User: I have a 66-residue minibinder against a putative pre-16S rRNA nuclease from Helicobacter. How does it sit?

Target, possibly one domain of the protein: MEINKQNIVAIDVGLKRIGLAKSALGIVLPLKPIIRHNRNQAACEVRECILKEGARILVCGVPKDNEEMCRRIYHFVKLLELDEDIKVVYVDESFSSHEALSKMAGSKKERKKDGSLDSLAASVILERFLMSQK

Starting binder: HMTRRERIKARIAMLKEDIEITKENIAALKRKGPDNRLFKYWRRKFRRGLRILRRELREAKRALAQ

In silico complex, binder last:
């Protein structure tokens, strides 16, 4: 199976927002984040994104150093109720550069001006997954 | 199920959207930190991606015209 021919969606699950990125044509693109109003709404929007992109793989960032946060993220992924055909892969997001990008994208007003840049951390997660697959 | 023409039109719409997203991200990274090494890295990747997306858009438009 050639990974660069696969459509992939990556998520960065935050407390207030879910960052989104996709891979297609060998290109990693950040998408507009999903604002979390409630857990069912956010899960529905993520599921719709996966379907729209025709993704067969969902890559999800998890902070390995924070067990509580990992459990919350696993629970959110269960809410997606993904088809068994869609593989879920977890990637450690504890790296300092990822944290710096997340903090730089954190302001609510600045995000409105920067669009999908708020999802750049999801792009980093996706790129790390792709590099691990070579 | 979608027809061939409908699939090509949907692909064109997605390519146009992706192009606009990529352009916005390049501009935003340039504004936030033109000298930041990680932002330079992602600007480079997005510029390469933009060239690929534009080529794919041209090809999709040609396919629709046939």
């Amino acid at each position: 199976m050639e990974i660069n021919k696969q459509n992939i969606v990556a998520i960065d699950v935050g407390l207030k927002r879910i960052g989104l990125a996709k891979s297609a044509l060998g290109i990693v693109l950040p998408l507009k984040p999903i604002i979390r109003h409630n857990r069912n709404q956010a899960a529905c929007e993520v599921r719709e994104c996966i379907l729209k992109e025709g993704a067969r793989i969902l890559v999800c960032g998890v902070p390995k150093d924070n067990e509580e946060m990992c459990r919350r993220i696993y629970h959110f992924v269960k809410l997606l109720e993904l088809d068994e055909d869609i593989k879920v892969v977890y990637v450690d997001e504890s790296f300092s550069s990822h944290e710096a990008l997340s903090k730089m994208a954190g302001s609510k007003k600045e995000r409105k001006k920067d669009g999908s840049l708020d999802s750049l951390a999801a792009s980093v997660i996706l790129e790390r997954f792709l590099m691990s697959q070579k | 199920h979608m027809t061939r023409r409908e699939r090509i039109k949907a692909r064109i719409a997605m390519l146009k959207e992706d192009i606009e997203i990529t352009k916005e991200n390049i501009a935003a990274l340039k504004r936030k930190g033109p000298d930041n090494r990680l932002f330079k890295y992602w600007r480079r990747k997005f510029r390469r991606g933009l060239r690929i997306l534009r080529r794919e858009l041209r090809e999709a438009k040609r396919a629709l015209a046939q």

Reply: Both binder helices touch the target. In the first, E17 and D18 form salt bridges with target K52 and K22, while binder R31 and K32 pair with target D114. In the second, W42 lies against target V28, L120, S123, V124 and E127, and binder F46 rests on target P30 and L120. Binder Y41 and K45 engage target E127, and binder I52 and L53 cover target I27.

All structures and binding outcomes here are predictions, not measurements. Each variant is compared with the parent sequence, the best binder so far.

User: With D18→Y + G49→L, is the complex more or less stable?

Reply: Much less stable, as predicted. Binder Y18 hydrogen-bonds to target K22 and E53 but gives up the salt bridge to K22. Binder L49 adds packing on target I27 and L29, while contacts with target L117 fall away. Losing the charge pair may matter, though either substitution could be responsible.

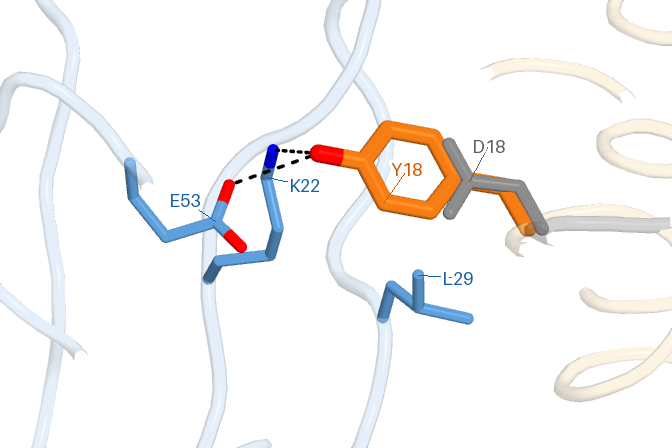
D18→Y near target K22, L29 and E53, with the old side chain gray, the new one orange and target residues blue. Here and below, any dashes link polar atoms that lie close in one sampled model; the text counts only contacts that most of the models share.

User: How does D18→G compare with the parent sequence?

Reply: It falls far short in predicted affinity, and no reliable pose emerges. Glycine removes the carboxylate that pairs with target K22 and the packing on target L29. It may also loosen the helix.

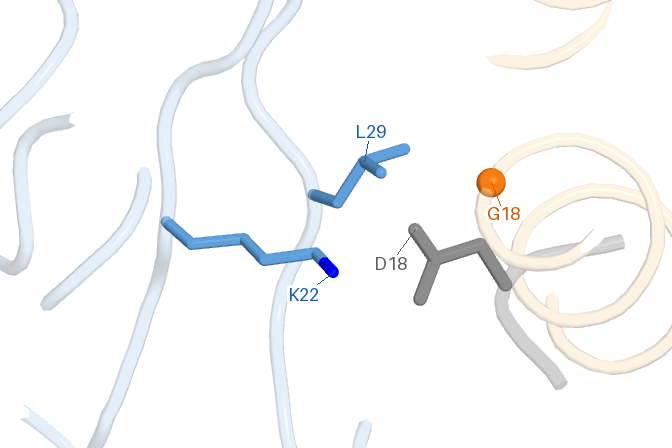
D18→G with target K22 and L29.

User: True or false: M14→I strengthens binding.

Reply: False; predicted binding is essentially unchanged. The methionine only grazes target K22, K52 and E53, and isoleucine grazes K22, so there seems little to lose. The parent sequence stays.

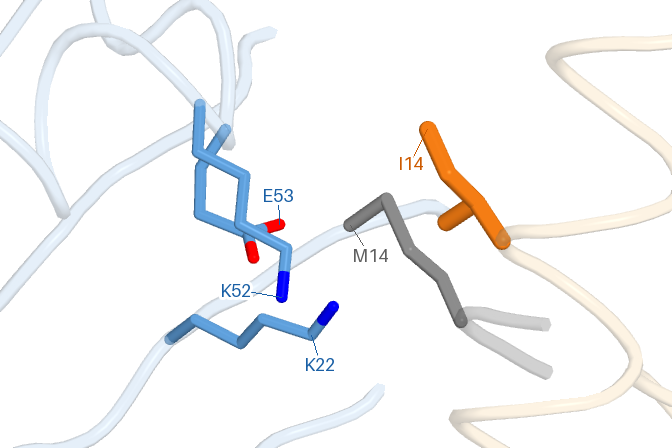
M14→I with target K22, K52 and E53.

User: I only have budget for improvements. Does F46→V + I52→W qualify?

Reply: It doesn't; computed binding is flat. The smaller valine loses packing on target P30 and hardly reaches L120, while tryptophan keeps target I27 and adds L29. A loss and a gain may cancel, or both may be minor.

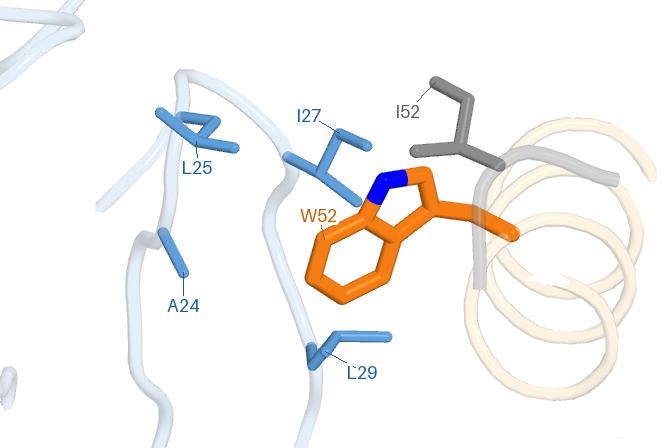
I52→W with target A24, L25, I27 and L29.

User: Would F46→R make the complex more or less stable?

Reply: Less stable, in the prediction. Arginine keeps target P30 and forms a salt bridge with E127, but loses L120. Binder Y41 lets go of target E127, and binder W42 of target V28. The new charge pair seems to come at its neighbours' expense.

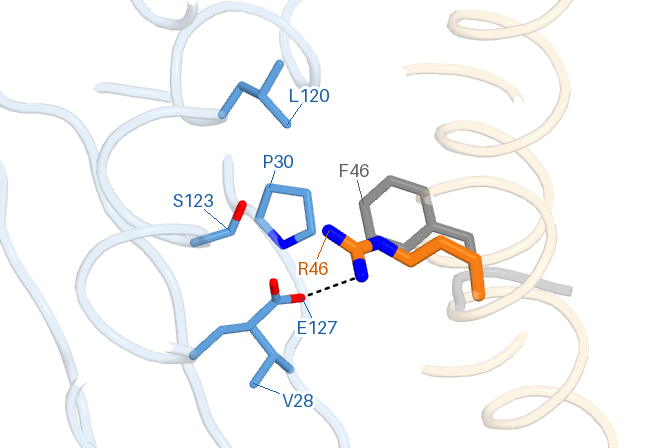
F46→R with target V28, P30, L120, S123 and E127.

User: How does R31→M + W42→E compare?

Reply: Its predicted affinity is far lower. Methionine drops the salt bridge to target D114. Glutamate replaces the ring spanning target V28, L120, S123 and V124 with a negative charge beside target E127, which binder Y41 also releases. Lost packing and repulsion are plausible causes, but neither substitution is isolated.

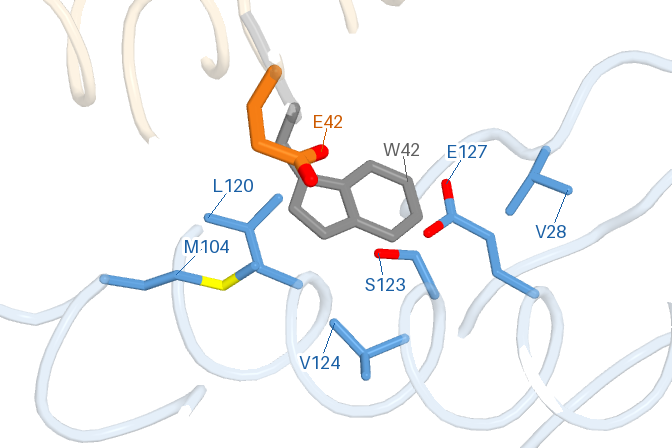
W42→E with target V28, M104, L120, S123, V124 and E127.

User: True or false: A28→G strengthens binding.

Reply: True, predicted binding improves, and this becomes the parent sequence. Alanine packs against target D114 and L117, whereas glycine only brushes L117. Binder N25 picks up target L117, and binder F46 leaves target L120. The helix may settle differently, but the contacts don't clearly explain the gain.

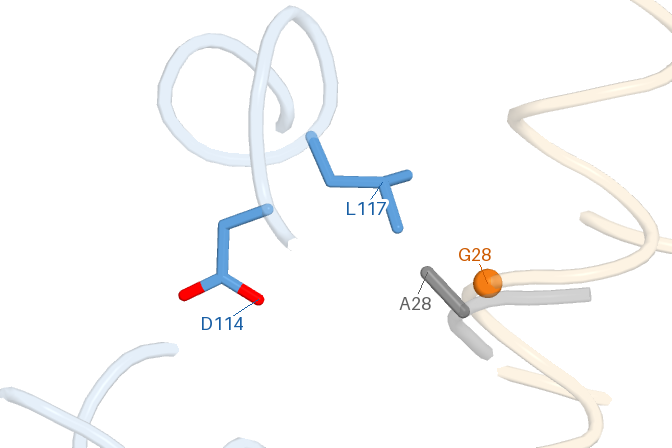
A28→G with target D114 and L117.

User: Does F46→E + E56→M earn a place in my budget?

Reply: No; predicted binding drops sharply, with no dependable pose. In the parent sequence, these positions rest on target P30 and L25, respectively. A carboxylate probably suits the nonpolar surface around P30 poorly, though the methionine may contribute too.

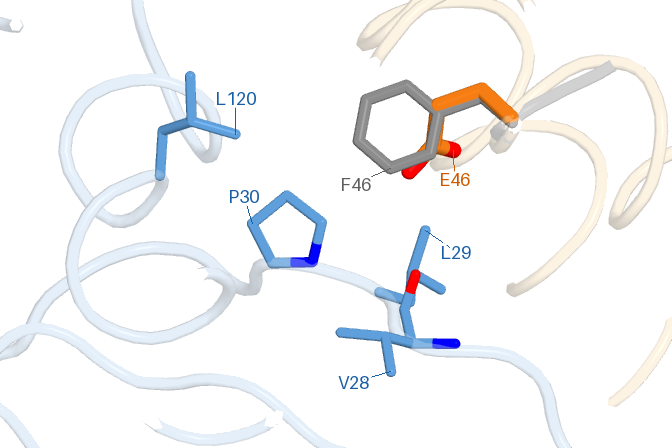
F46→E, overlaid on the parent's pose, with target V28, L29, P30 and L120.

User: Is the complex more or less stable with G28→D + G49→A?

Reply: More stable, as modelled, and both are carried forward. Binder D28 has no steady contact, while A49 packs on target I27, which glycine scarcely reaches. The pose shifts, bringing binder I21 onto target L31 and letting binder N25 hydrogen-bond to the backbone of target P30. Alanine may fill a small gap and steady the helix, but the credit belongs to the pair.

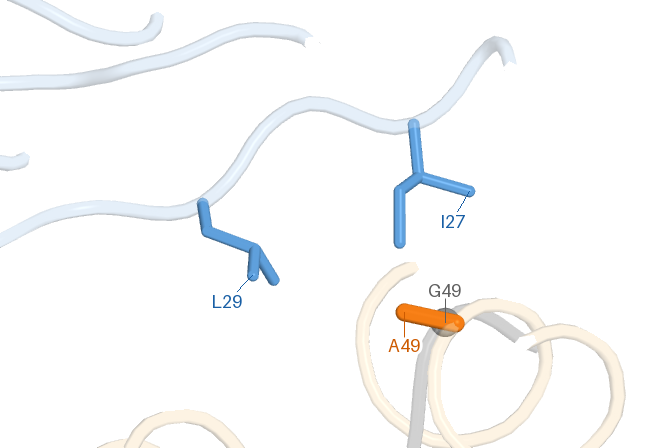
G49→A with target I27 and L29.

User: How does I21→T measure up?

Reply: It matches the parent sequence closely in predicted affinity and isn't kept. Isoleucine packs on target L31, while the smaller, more polar threonine only skims P30 and L31. That packing appears dispensable in this pose.

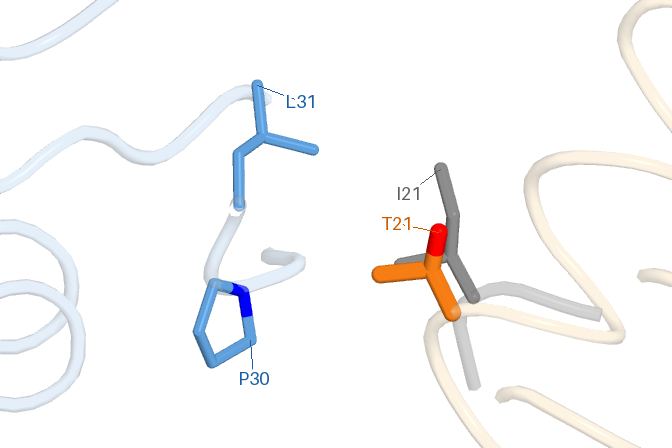
I21→T with target P30 and L31.

User: True or false: R11→P + F46→M strengthens binding.

Reply: False; computed binding hardly changes. Proline loses only a glancing contact with target L25, and methionine keeps target P30 while adding L29. Binder L38 and F39 gain packing on target L120, but binder R37 loses its salt bridge to target E110. A flexible nonpolar chain seems acceptable at 46.

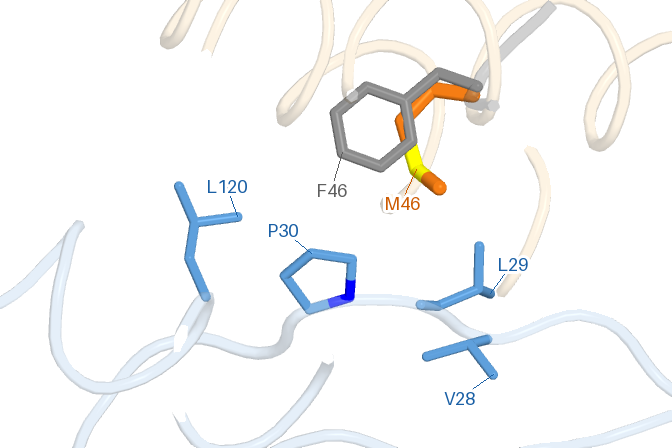
F46→M with target V28, L29, P30 and L120.

User: Does R11→W qualify as an improvement?

Reply: It doesn't; predicted binding is level. Tryptophan packs on target L25, which arginine hardly reaches, while binder T22 loses target L29. An extra contact at this edge seems to buy little.

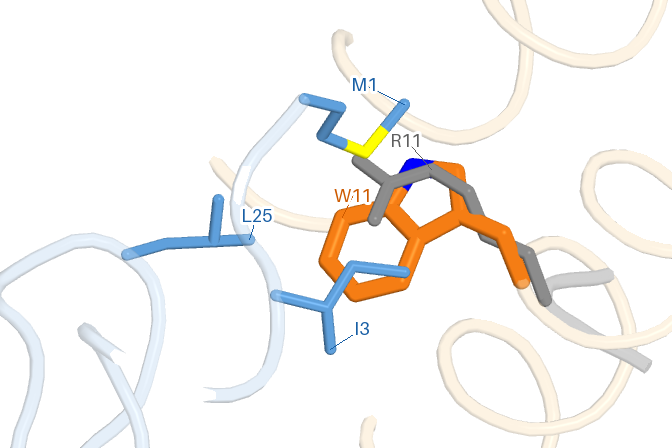
R11→W with target M1, I3 and L25.

User: Would D18→P + R48→D leave the complex more or less stable?

Reply: Far less stable, by prediction. Proline removes the salt bridge to target K22 and may distort the helix. Binder D48 loses the arginine's faint contact with target G26 and I27, and the pose shifts. Since D18→G alone also does badly, position 18 is the likelier cause.

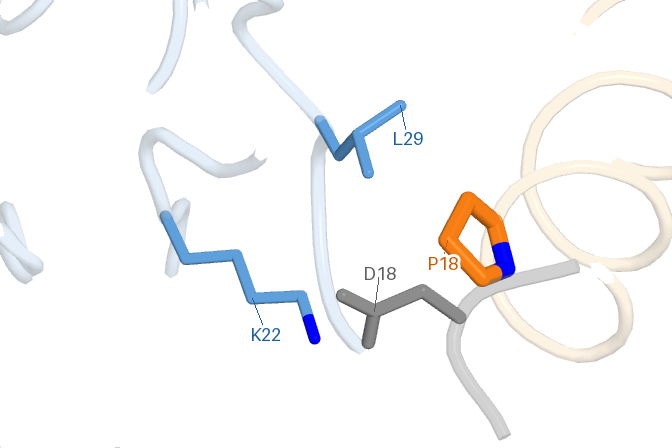
D18→P with target K22 and L29.

User: How does F46→I + I52→Y compare with the parent sequence?

Reply: It falls far short in predicted affinity. Isoleucine still meets target P30, and tyrosine adds target L25 to I27. The pose shifts, with binder D18 leaving target L29 and binder R37 leaving target E110. The similar F46→V + I52→W is neutral in an earlier parent, so these contacts offer no simple explanation.

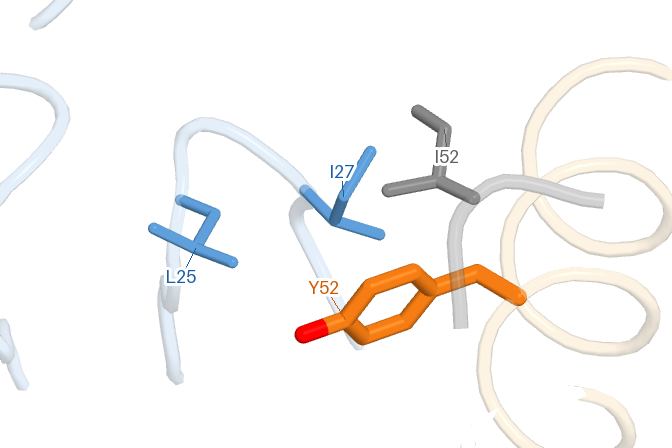
I52→Y with target L25 and I27.

User: True or false: E20→R + N25→L strengthens binding.

Reply: True, predicted binding improves greatly, making this the parent sequence. Position 20 has no steady contact before or after. Binder L25 gives up the asparagine's hydrogen bond to the backbone of target P30 and packs on both P30 and S116. The pose shifts, setting binder I21 against target P30 and K32, and binder M14 against target K52 as E17 loses that salt bridge. Better nonpolar packing is a plausible reason, though the arginine could help through overall charge.

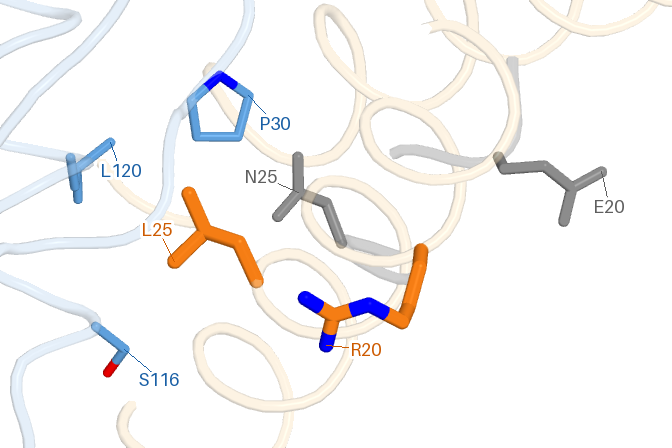
N25→L and E20→R with target P30, S116 and L120.

User: Is D28→E worth my budget?

Reply: No; computed binding is flat, so aspartate stays. Both acids pack on target S116 and sit near the like charge of target D114. Glutamate adds a hydrogen bond to S116, perhaps offset by binder L29 leaving target L120.

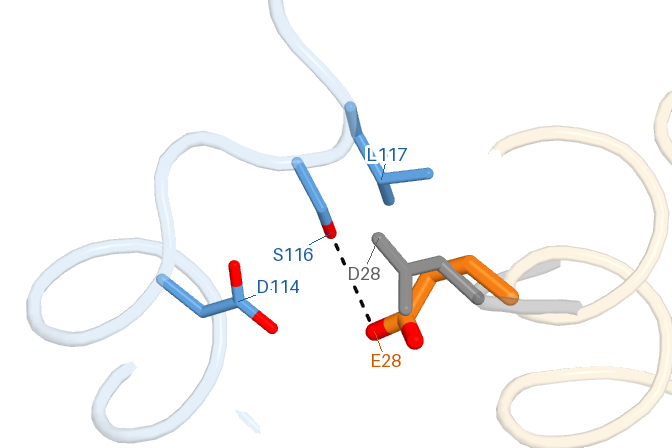
D28→E with target D114, S116 and L117.

User: With L53→D, is the complex more or less stable?

Reply: Much less stable in the prediction, and no trustworthy pose is found. The leucine packs on target L29. Aspartate probably puts a charge where the target's nonpolar strand cannot compensate for it, and may weaken the binder's helix too.

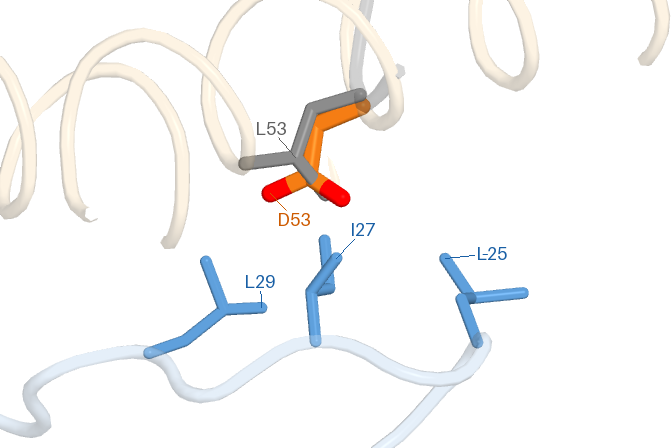
L53→D, overlaid on the parent's pose, with target L25, I27 and L29.

User: Which design is best overall?

Reply: The one carrying E20→R + N25→L + A28→D + G49→A relative to the start. It is predicted to bind far better than the starting binder, with a confidently modelled interface.

Final binder: HMTRRERIKARIAMLKEDIRITKELIADLKRKGPDNRLFKYWRRKFRRALRILRRELREAKRALAQ

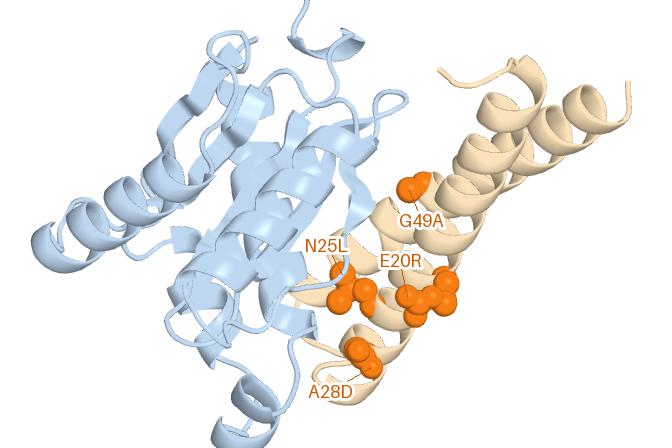
The final complex, with the target pale blue, the binder pale orange and side chains that differ from the start as orange spheres.

User: What does this target want from a binder?

Reply: The predictions favor nonpolar cover for target I27, L29 and P30, from binder L25, F46, A49, I52 and L53. Leucine at 25 and alanine at 49 each arrive with a partner substitution, so their individual value is inferred. Binder W42 appears to anchor the target helix around L120 and V124, with binder F39 alongside.

Around that packing, the predictions favor keeping binder D18 opposite target K22, as every variant replacing it does far worse. The best design also pairs binder R31 and K32 with target D114, and binder Y41 and K45 with target E127, though none of these is varied alone.

Binder positions 11, 14 and 21 tolerate the substitutions tried, and 28 accepts either acid. Avoid aspartate at 53 and arginine at 46, and be wary of glutamate at 42 or 46. Nonpolar replacements at 46 give mixed results in combination and no predicted gain, so phenylalanine remains the safer choice.